# Reading a minibinder interface, one mutant at a time

The target was a DUF2200 domain-containing protein from Bacillota. Its binding site was mostly helical, mixing hydrophobic side chains with lysines, arginines and a few acidic residues, and included the start of the chain.

Target sequence: MDNEKIFGMDFAKVYRLLLNKAEKKNRTKQEVDTVTCWLTGYEQEQLDEMMGRSLTYAEFFQNAPALQEKRELVKGVVCGVRVEAVEDPLMRSIRCLDKLVDELAKGKSMDKILKRK

Starting minibinder, 85 residues: GVEELLSKFFDAMERFLNEVDDSVSSEQFRKLRRQAVVDFIKENPEETEAVFGEVLDDDEFIVKMRRAARPYGFFFFDLTFDVLQ

Here is the predicted structure of the unmutated complex.
Amino acid sequence: MDNEKIFGMDFAKVYRLLLNKAEKKNRTKQEVDTVTCWLTGYEQEQLDEMMGRSLTYAEFFQNAPALQEKRELVKGVVCGVRVEAVEDPLMRSIRCLDKLVDELAKGKSMDKILKRK
Amino acid sequence: GVEELLSKFFDAMERFLNEVDDSVSSEQFRKLRRQAVVDFIKENPEETEAVFGEVLDDDEFIVKMRRAARPYGFFFFDLTFDVLQ
């Protein structure tokens, strides 16, 4: 029930929580944007445009051109949840981004985050 | 019960996110969000005490709410609570 509520929330507002998590640990918006673009296949300019308009969190992920391919590369635990074990494709995609931002917050280098196998 | 309290808290945090000024700094954003948690406790004292069996401050509330949310898989709370640590 409450997981479904997140699907309809405004992308820019939820993304602000992710930015804040990374920035609290001295990572930058540019680094968060980079991992987000890597995961989704959006260009930086597309991400900037989407931040400025009314867009649901679900719509953000559903239109992402590289997500099906890239999310298979994201594995591990975030907040007690194993990302690759999440059955719902939309929620898995959300948790993939959550995992990448968590790695930033925990000090992992951009090279290691982006060169996952 | 606990599920109703979690739902109320979700609604309160969503309202905060929709209302907070987009231009505030990351630091000010965290302060305002903490205040939204404090306000929620003040507005729902009987409900929180009924669920947790005691009167809680904001730090205790955050810890207990994070723990209470885990069985329900509430992603929004996970993200919110990670930032509050």

Every structure and binding verdict here came from prediction, with nothing measured in a lab. A script picked the swaps and applied them to the best design so far.

## The binder's loops and their neighbors

The first mutant combined D21G and S26V. Binder D21 had made a backbone hydrogen bond to target R16, while S26, in the binder's helix 2, had hydrogen-bonded to target N20 and E23. Relative to the start, predicted binding was far worse, and both swaps were dropped. The binder could no longer be placed on the target with confidence. Glycine may have loosened the loop, and valine lacks serine's hydroxyl, so either could have been responsible.

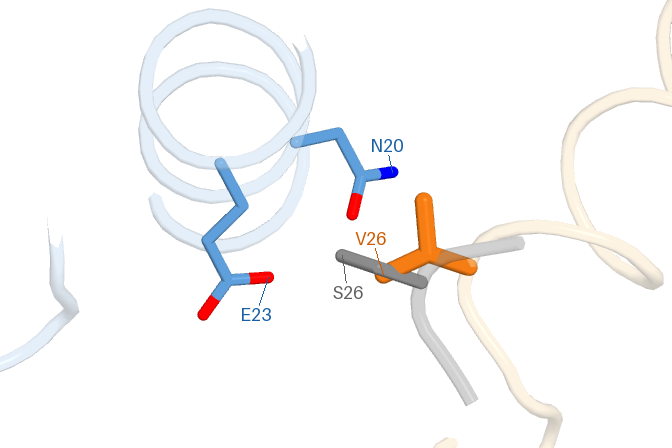
S26V beside target N20 and E23, with the old side chain in gray, the new one in orange and target residues in blue. Each close-up shows one of several predicted models, with close polar atoms joined by dashes; some don't hold up in repeat predictions, and the text doesn't count them.

Next came V20I and D22E. Binder V20 had grazed target K13 and R16, and binder D22 had formed salt bridges with them. Following these swaps, the binder was expected to hold about as tightly as before, so the starting design stayed. Isoleucine grazed the same residues, and glutamate kept the bridge to target K13 but lost the one to R16. Both swaps largely preserved the original chemistry, which probably made them tolerable.

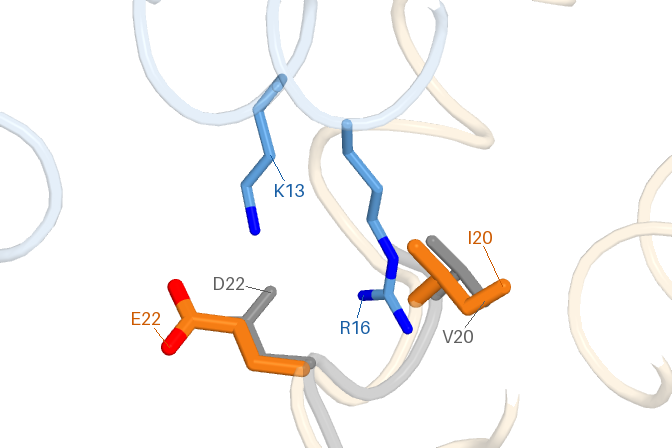
D22E and V20I with target K13 and R16.

E4D and F77L changed residues in helices 1 and 5, neither in steady contact with the target. Predicted binding went sharply up, making this the best design so far. Binder L77 only brushed target M1, and binder D4 made no lasting contact. Elsewhere, the binder's F10 reached target M1, its E14 paired with target K5, and its G73 gained a backbone hydrogen bond to target R95. The binder may have settled more snugly, though neither swap could be credited alone.

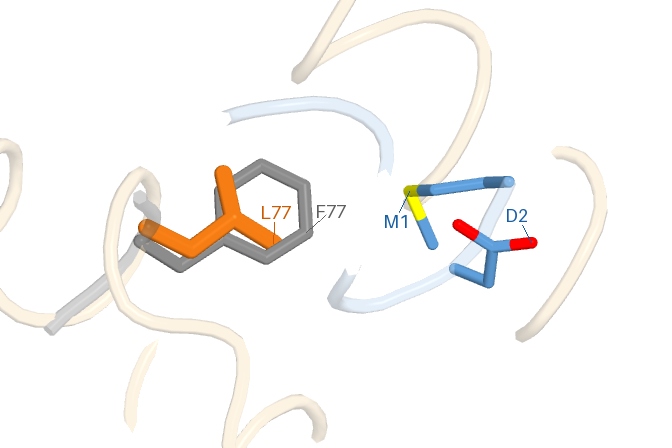
F77L with target M1 and D2.

V20E put an acid in place of the valine that had skimmed target K13 and R16. Relative to the best design so far, it was predicted to bind far worse and was discarded. The glutamate found no steady partner, the pose shifted, and binder F10 and E14 lost their contacts with target K5. Valine may have helped shape the loop through hydrophobic packing that isoleucine could supply and glutamate could not.

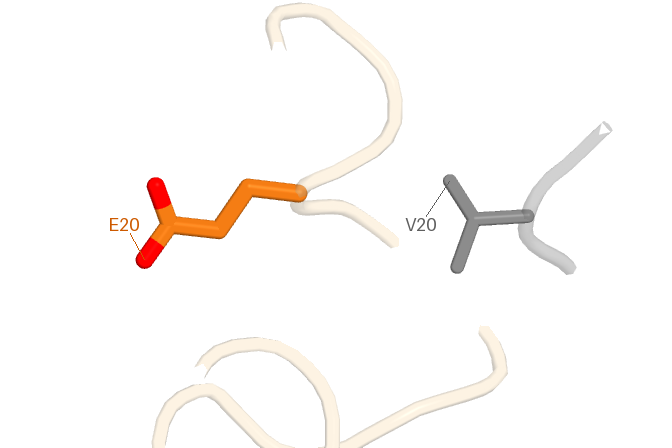
V20E, with the previous binder laid onto the new pose.

F74N altered the loop before helix 5, where the phenylalanine had rested against target M1, D2 and N3. With this swap, the binder was expected to grip much more tightly, and it was carried forward. Asparagine stayed against target M1 and hydrogen-bonded to N3, while binder E3 and Y72 also picked up contacts with target M1. A small amide probably suited this partly polar stretch better than a bulky ring.

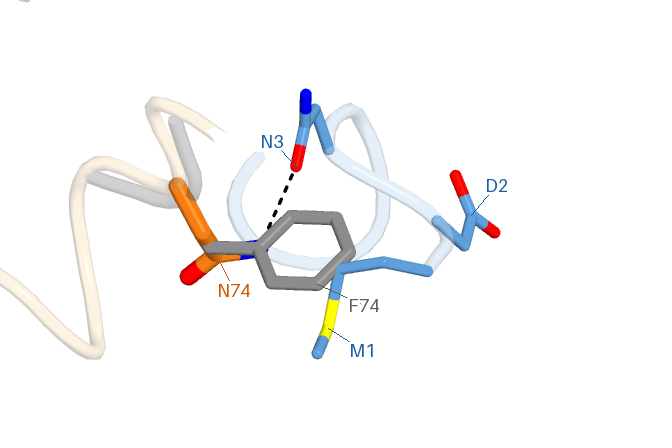
F74N with target M1, D2 and N3.

D22E returned alongside V55P. The aspartate had paired with target K13 and R16, while the valine sat in a loop with no stable target contact. Computed binding stayed about flat, and neither swap was kept. Binder E22 gave up the salt bridges but made a backbone hydrogen bond to target R16, and the proline stayed off the interface. Those bridges seemed dispensable.

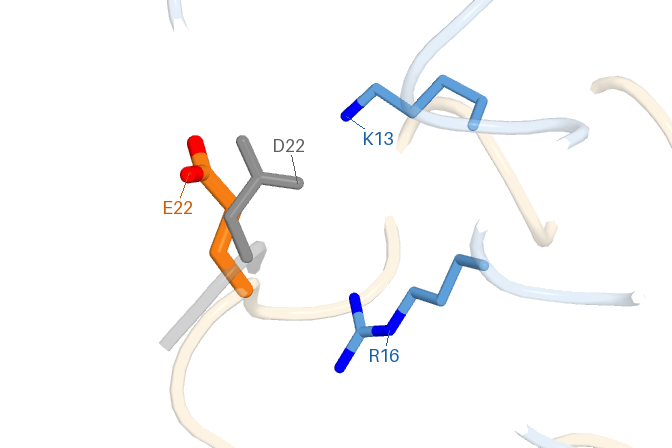
D22E with target K13 and R16.

## The hydrophobic patch and the supporting helices

E14K arrived with F75H. Binder E14 had paired with target K5 and leaned on M9, while binder F75 had nestled among target I6, V14, Y57, I94, R95 and D98. Against the best design so far, predicted binding was far worse, and the pair was dropped. Lysine lost the salt bridge. Histidine hydrogen-bonded to target D98 but no longer reached V14 or Y57. A smaller, more polar ring plausibly fitted this greasy patch poorly, although the charge reversal could have contributed.

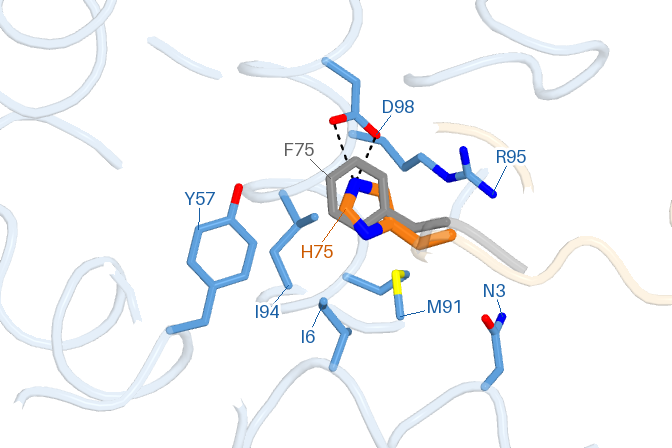
F75H among target N3, I6, Y57, M91, I94, R95 and D98.

P45A replaced a helix 3 proline with no regular target partner. Afterward, the binder was expected to hold about as tightly, and the proline stayed. Alanine did not engage the target either, which likely explained the indifference.

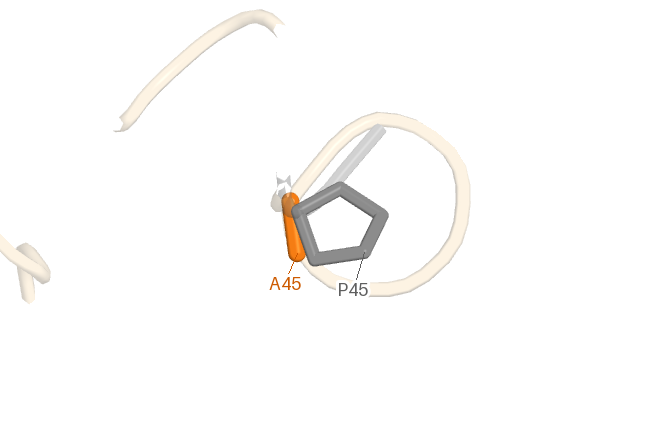
P45A, with no target residue near enough to show.

R33L was paired with V55P. Binder R33, in helix 2, had hydrogen-bonded to target N20, while binder V55 lay off the interface. Modelled binding went up, and both swaps joined the best design so far. Leucine lightly touched target L17, the proline found no partner, and the binder's own L17 gained contact with target V14. Leucine may have suited the edge of the hydrophobic patch. The earlier flat result involving V55P pointed toward R33L, but neither swap was tested alone.

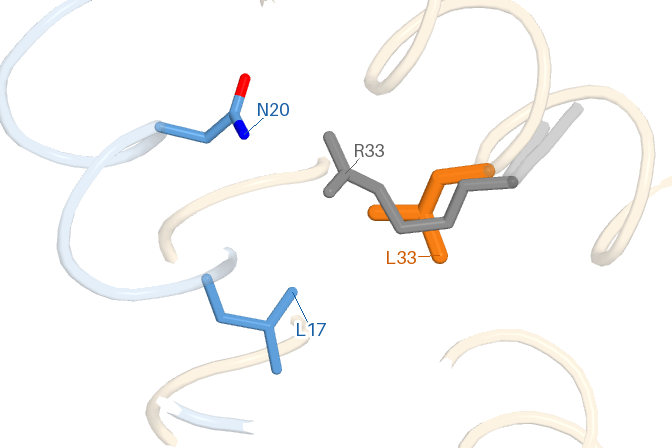
R33L with target L17 and N20.

## The target's N-terminus and charged rim

S7E and Y72F changed residues near target M1, which the serine had brushed and the tyrosine had lain against. Relative to the best design so far, predicted binding was about the same, so neither was adopted. Glutamate hydrogen-bonded to the backbone of target M1, and phenylalanine kept its packing while adding a backbone hydrogen bond to target N3. Binder F10 lost touch with target M1, perhaps offsetting those gains.

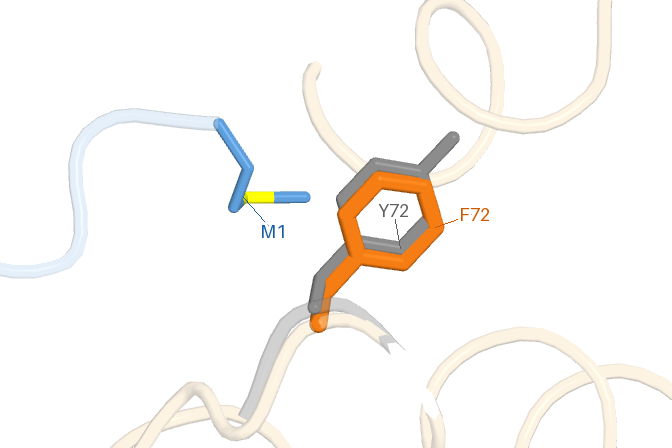
Y72F with target M1.

S7D and D21S replaced that same serine and the aspartate with a backbone hydrogen bond to target R16. Following these swaps, expected binding was about as tight as before, and they were set aside. Binder D7 rested on target M1, and binder S21 preserved the bond to target R16. Since that bond involved backbone, it apparently did not require an acidic side chain.

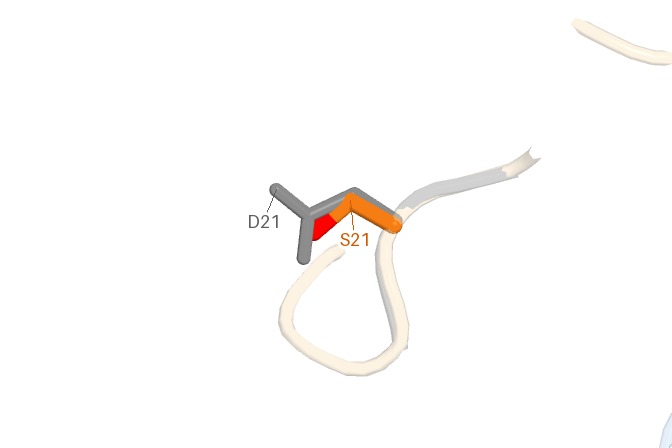
D21S, with no target residue close enough to draw.

V20E reappeared with L79K. Binder V20 had grazed target R16, and binder L79 had pressed against target L17 and L18. Predicted binding went down, and the mutant was discarded. Glutamate only skimmed target K13 and R16. Lysine kept the leucine's partners, reached target V14 and formed a salt bridge with target D98, which binder F75 stopped touching. Burying a charge may have cost more than the bridge returned, but V20E had already hurt alone, so lysine's share was unclear.

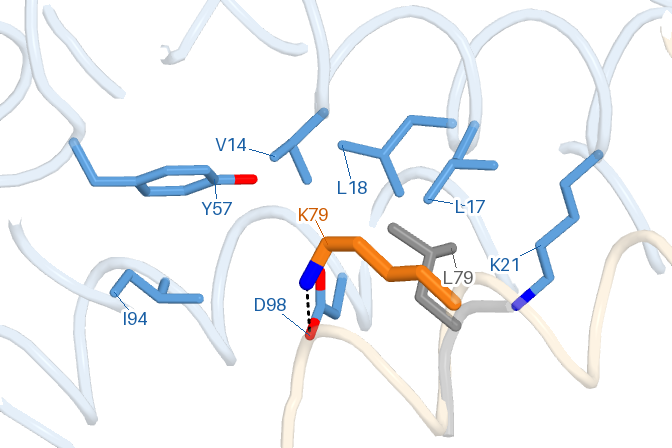
L79K among target V14, L17, L18, K21, Y57, I94 and D98.

E14I and D82Y each removed an acid. Binder E14 had paired with target K5, and binder D82 with target K21, though it also sat near the target's like-charged D98 and D102. Compared with the best design so far, this mutant was predicted to bind worse and was dropped. The new side chains touched those lysines without salt bridges. The binder's D11 also lost its bridge to target K5, and its F10 left target M9. Disturbed helix 1 packing or tyrosine's bulk could have been to blame.

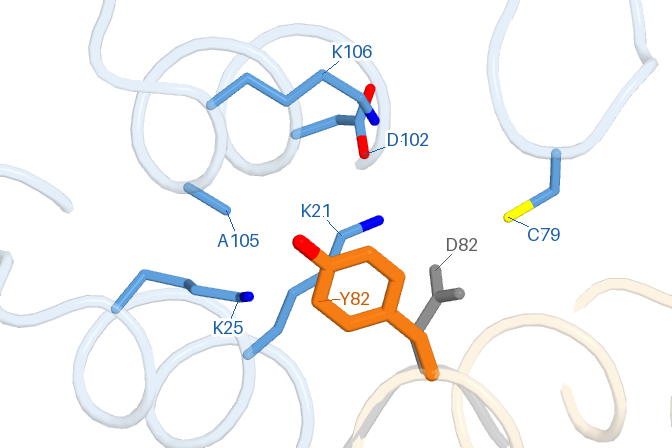
D82Y with target K21, K25, C79, D102, A105 and K106.

D11E lengthened a helix 1 acid that had formed a salt bridge with target K5. With this swap, the binder was expected to bind about equally well, and aspartate was retained. Glutamate made only glancing contact with the lysine, suggesting that this bridge added little.

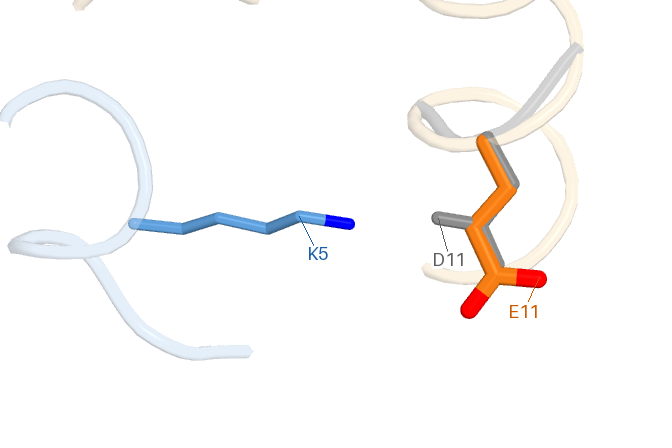
D11E with target K5.

F10Y came with D82L. Binder F10 had lain against target M1, K5 and M9, while binder D82 had bridged to target K21 and made a backbone hydrogen bond to K24. Computed binding was roughly flat, and the pair was not kept. Tyrosine still touched target K5 and M9. Leucine lost the bridge but kept the packing and the backbone bond. Relief from the target's nearby acids may have balanced the lost attraction.

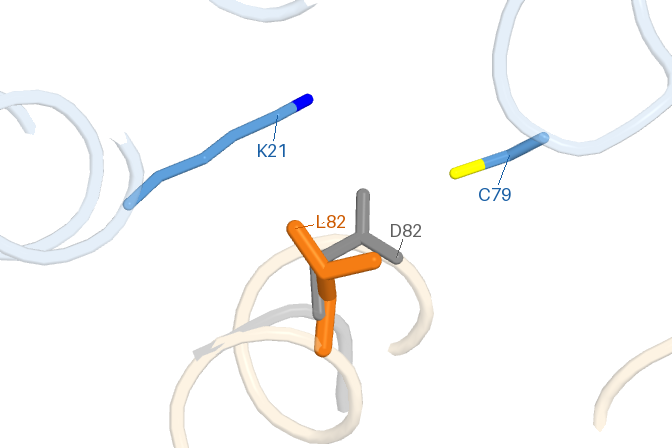
D82L with target K21 and C79.

E14K was then tried with V38I. The glutamate had contacted target K5 and M9, and the helix 2 valine had no steady target partner. Relative to the best design so far, predicted binding was much the same, and neither swap advanced. Lysine lost the bridge to target K5 but still leaned on M9, while isoleucine stayed off the interface. This tolerance made F75H the likelier cause of the earlier large drop, although the surrounding design had since changed.

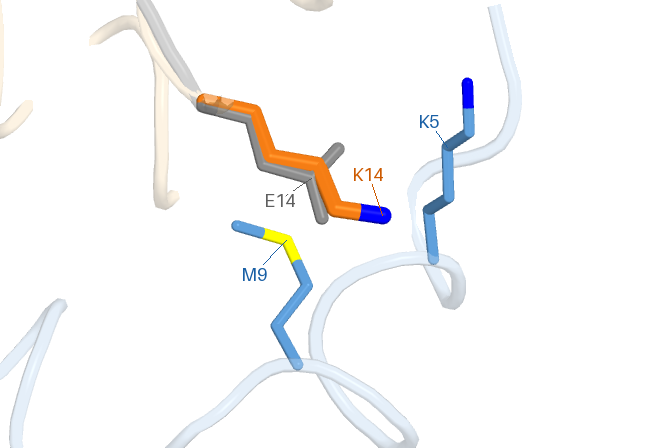
E14K with target K5 and M9.

## The binder's helix 3 and helix 5

P45R put a positive charge at the helix 3 position where proline had made no lasting target contact. Following the swap, the binder was expected to hold about as firmly, so proline remained. Like alanine, arginine found no target partner, suggesting that the position had little influence on the interface.

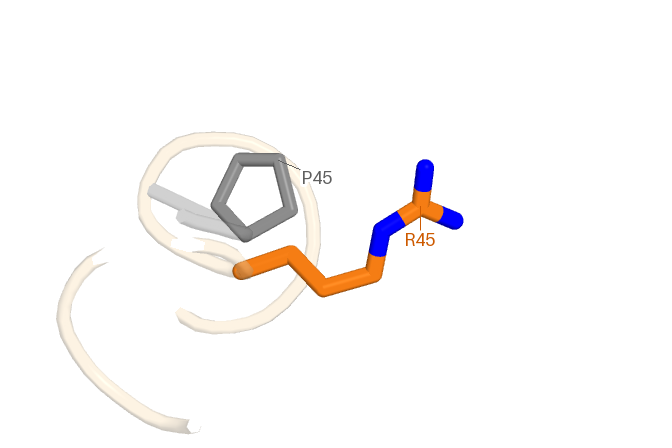
P45R, with no target residue within drawing range.

F76N and L84E both changed helix 5. Binder F76 had sat against target M9 and L17, and binder L84 had just reached target K24. Predicted binding fell steeply, and the swaps were rejected. Neither new residue held a steady contact, and binder L17 lost touch with target V14. Removing a ring from a hydrophobic surface was a plausible cause, but L84E could also have mattered.

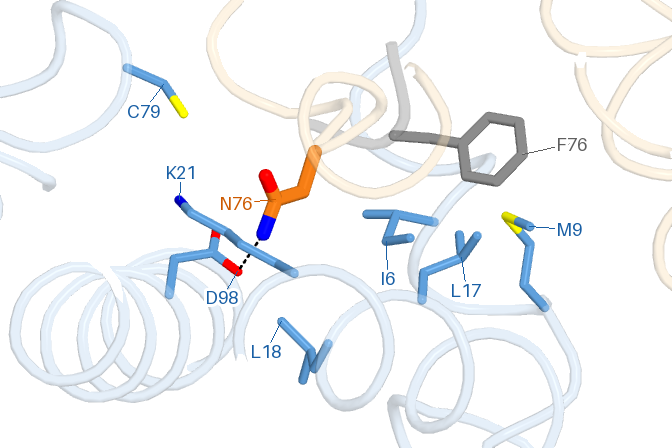
F76N with target I6, M9, L17, L18, K21, C79 and D98.

## The whole interface

The best design overall carried E4D, R33L, V55P, F74N and F77L. It had a confidently modelled interface and was predicted to bind far better than the start.

Final sequence: GVEDLLSKFFDAMERFLNEVDDSVSSEQFRKLLRQAVVDFIKENPEETEAVFGEPLDDDEFIVKMRRAARPYGNFFLDLTFDVLQ

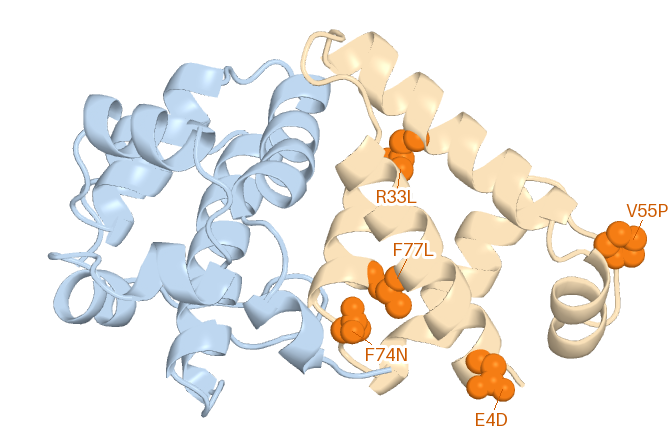
The final complex, with the target in pale blue, the binder in pale orange and side chains that differ from the start as orange spheres.

The predictions favored a hydrophobic center, with binder F75 against target I6 and I94, binder F76 against target M9 and L17, and binder L79 against target L17 and L18. Every mutant that made one of these polar fared worse, though each carried a second swap. Near the target's N-terminus, the predictions preferred a small polar asparagine at binder position 74, the only gain traced to a single swap. Leucines at binder positions 77 and 33 were favored together with their companion swaps, E4D and V55P.

Around the rim, binder acids faced target lysines and arginines, yet the salt bridges from binder positions 11, 14, 22 and 82 could each be lost with little predicted change. The predictions argued against glutamate at binder position 20, where valine or isoleucine served, and against the pairs D21G with S26V and E14I with D82Y.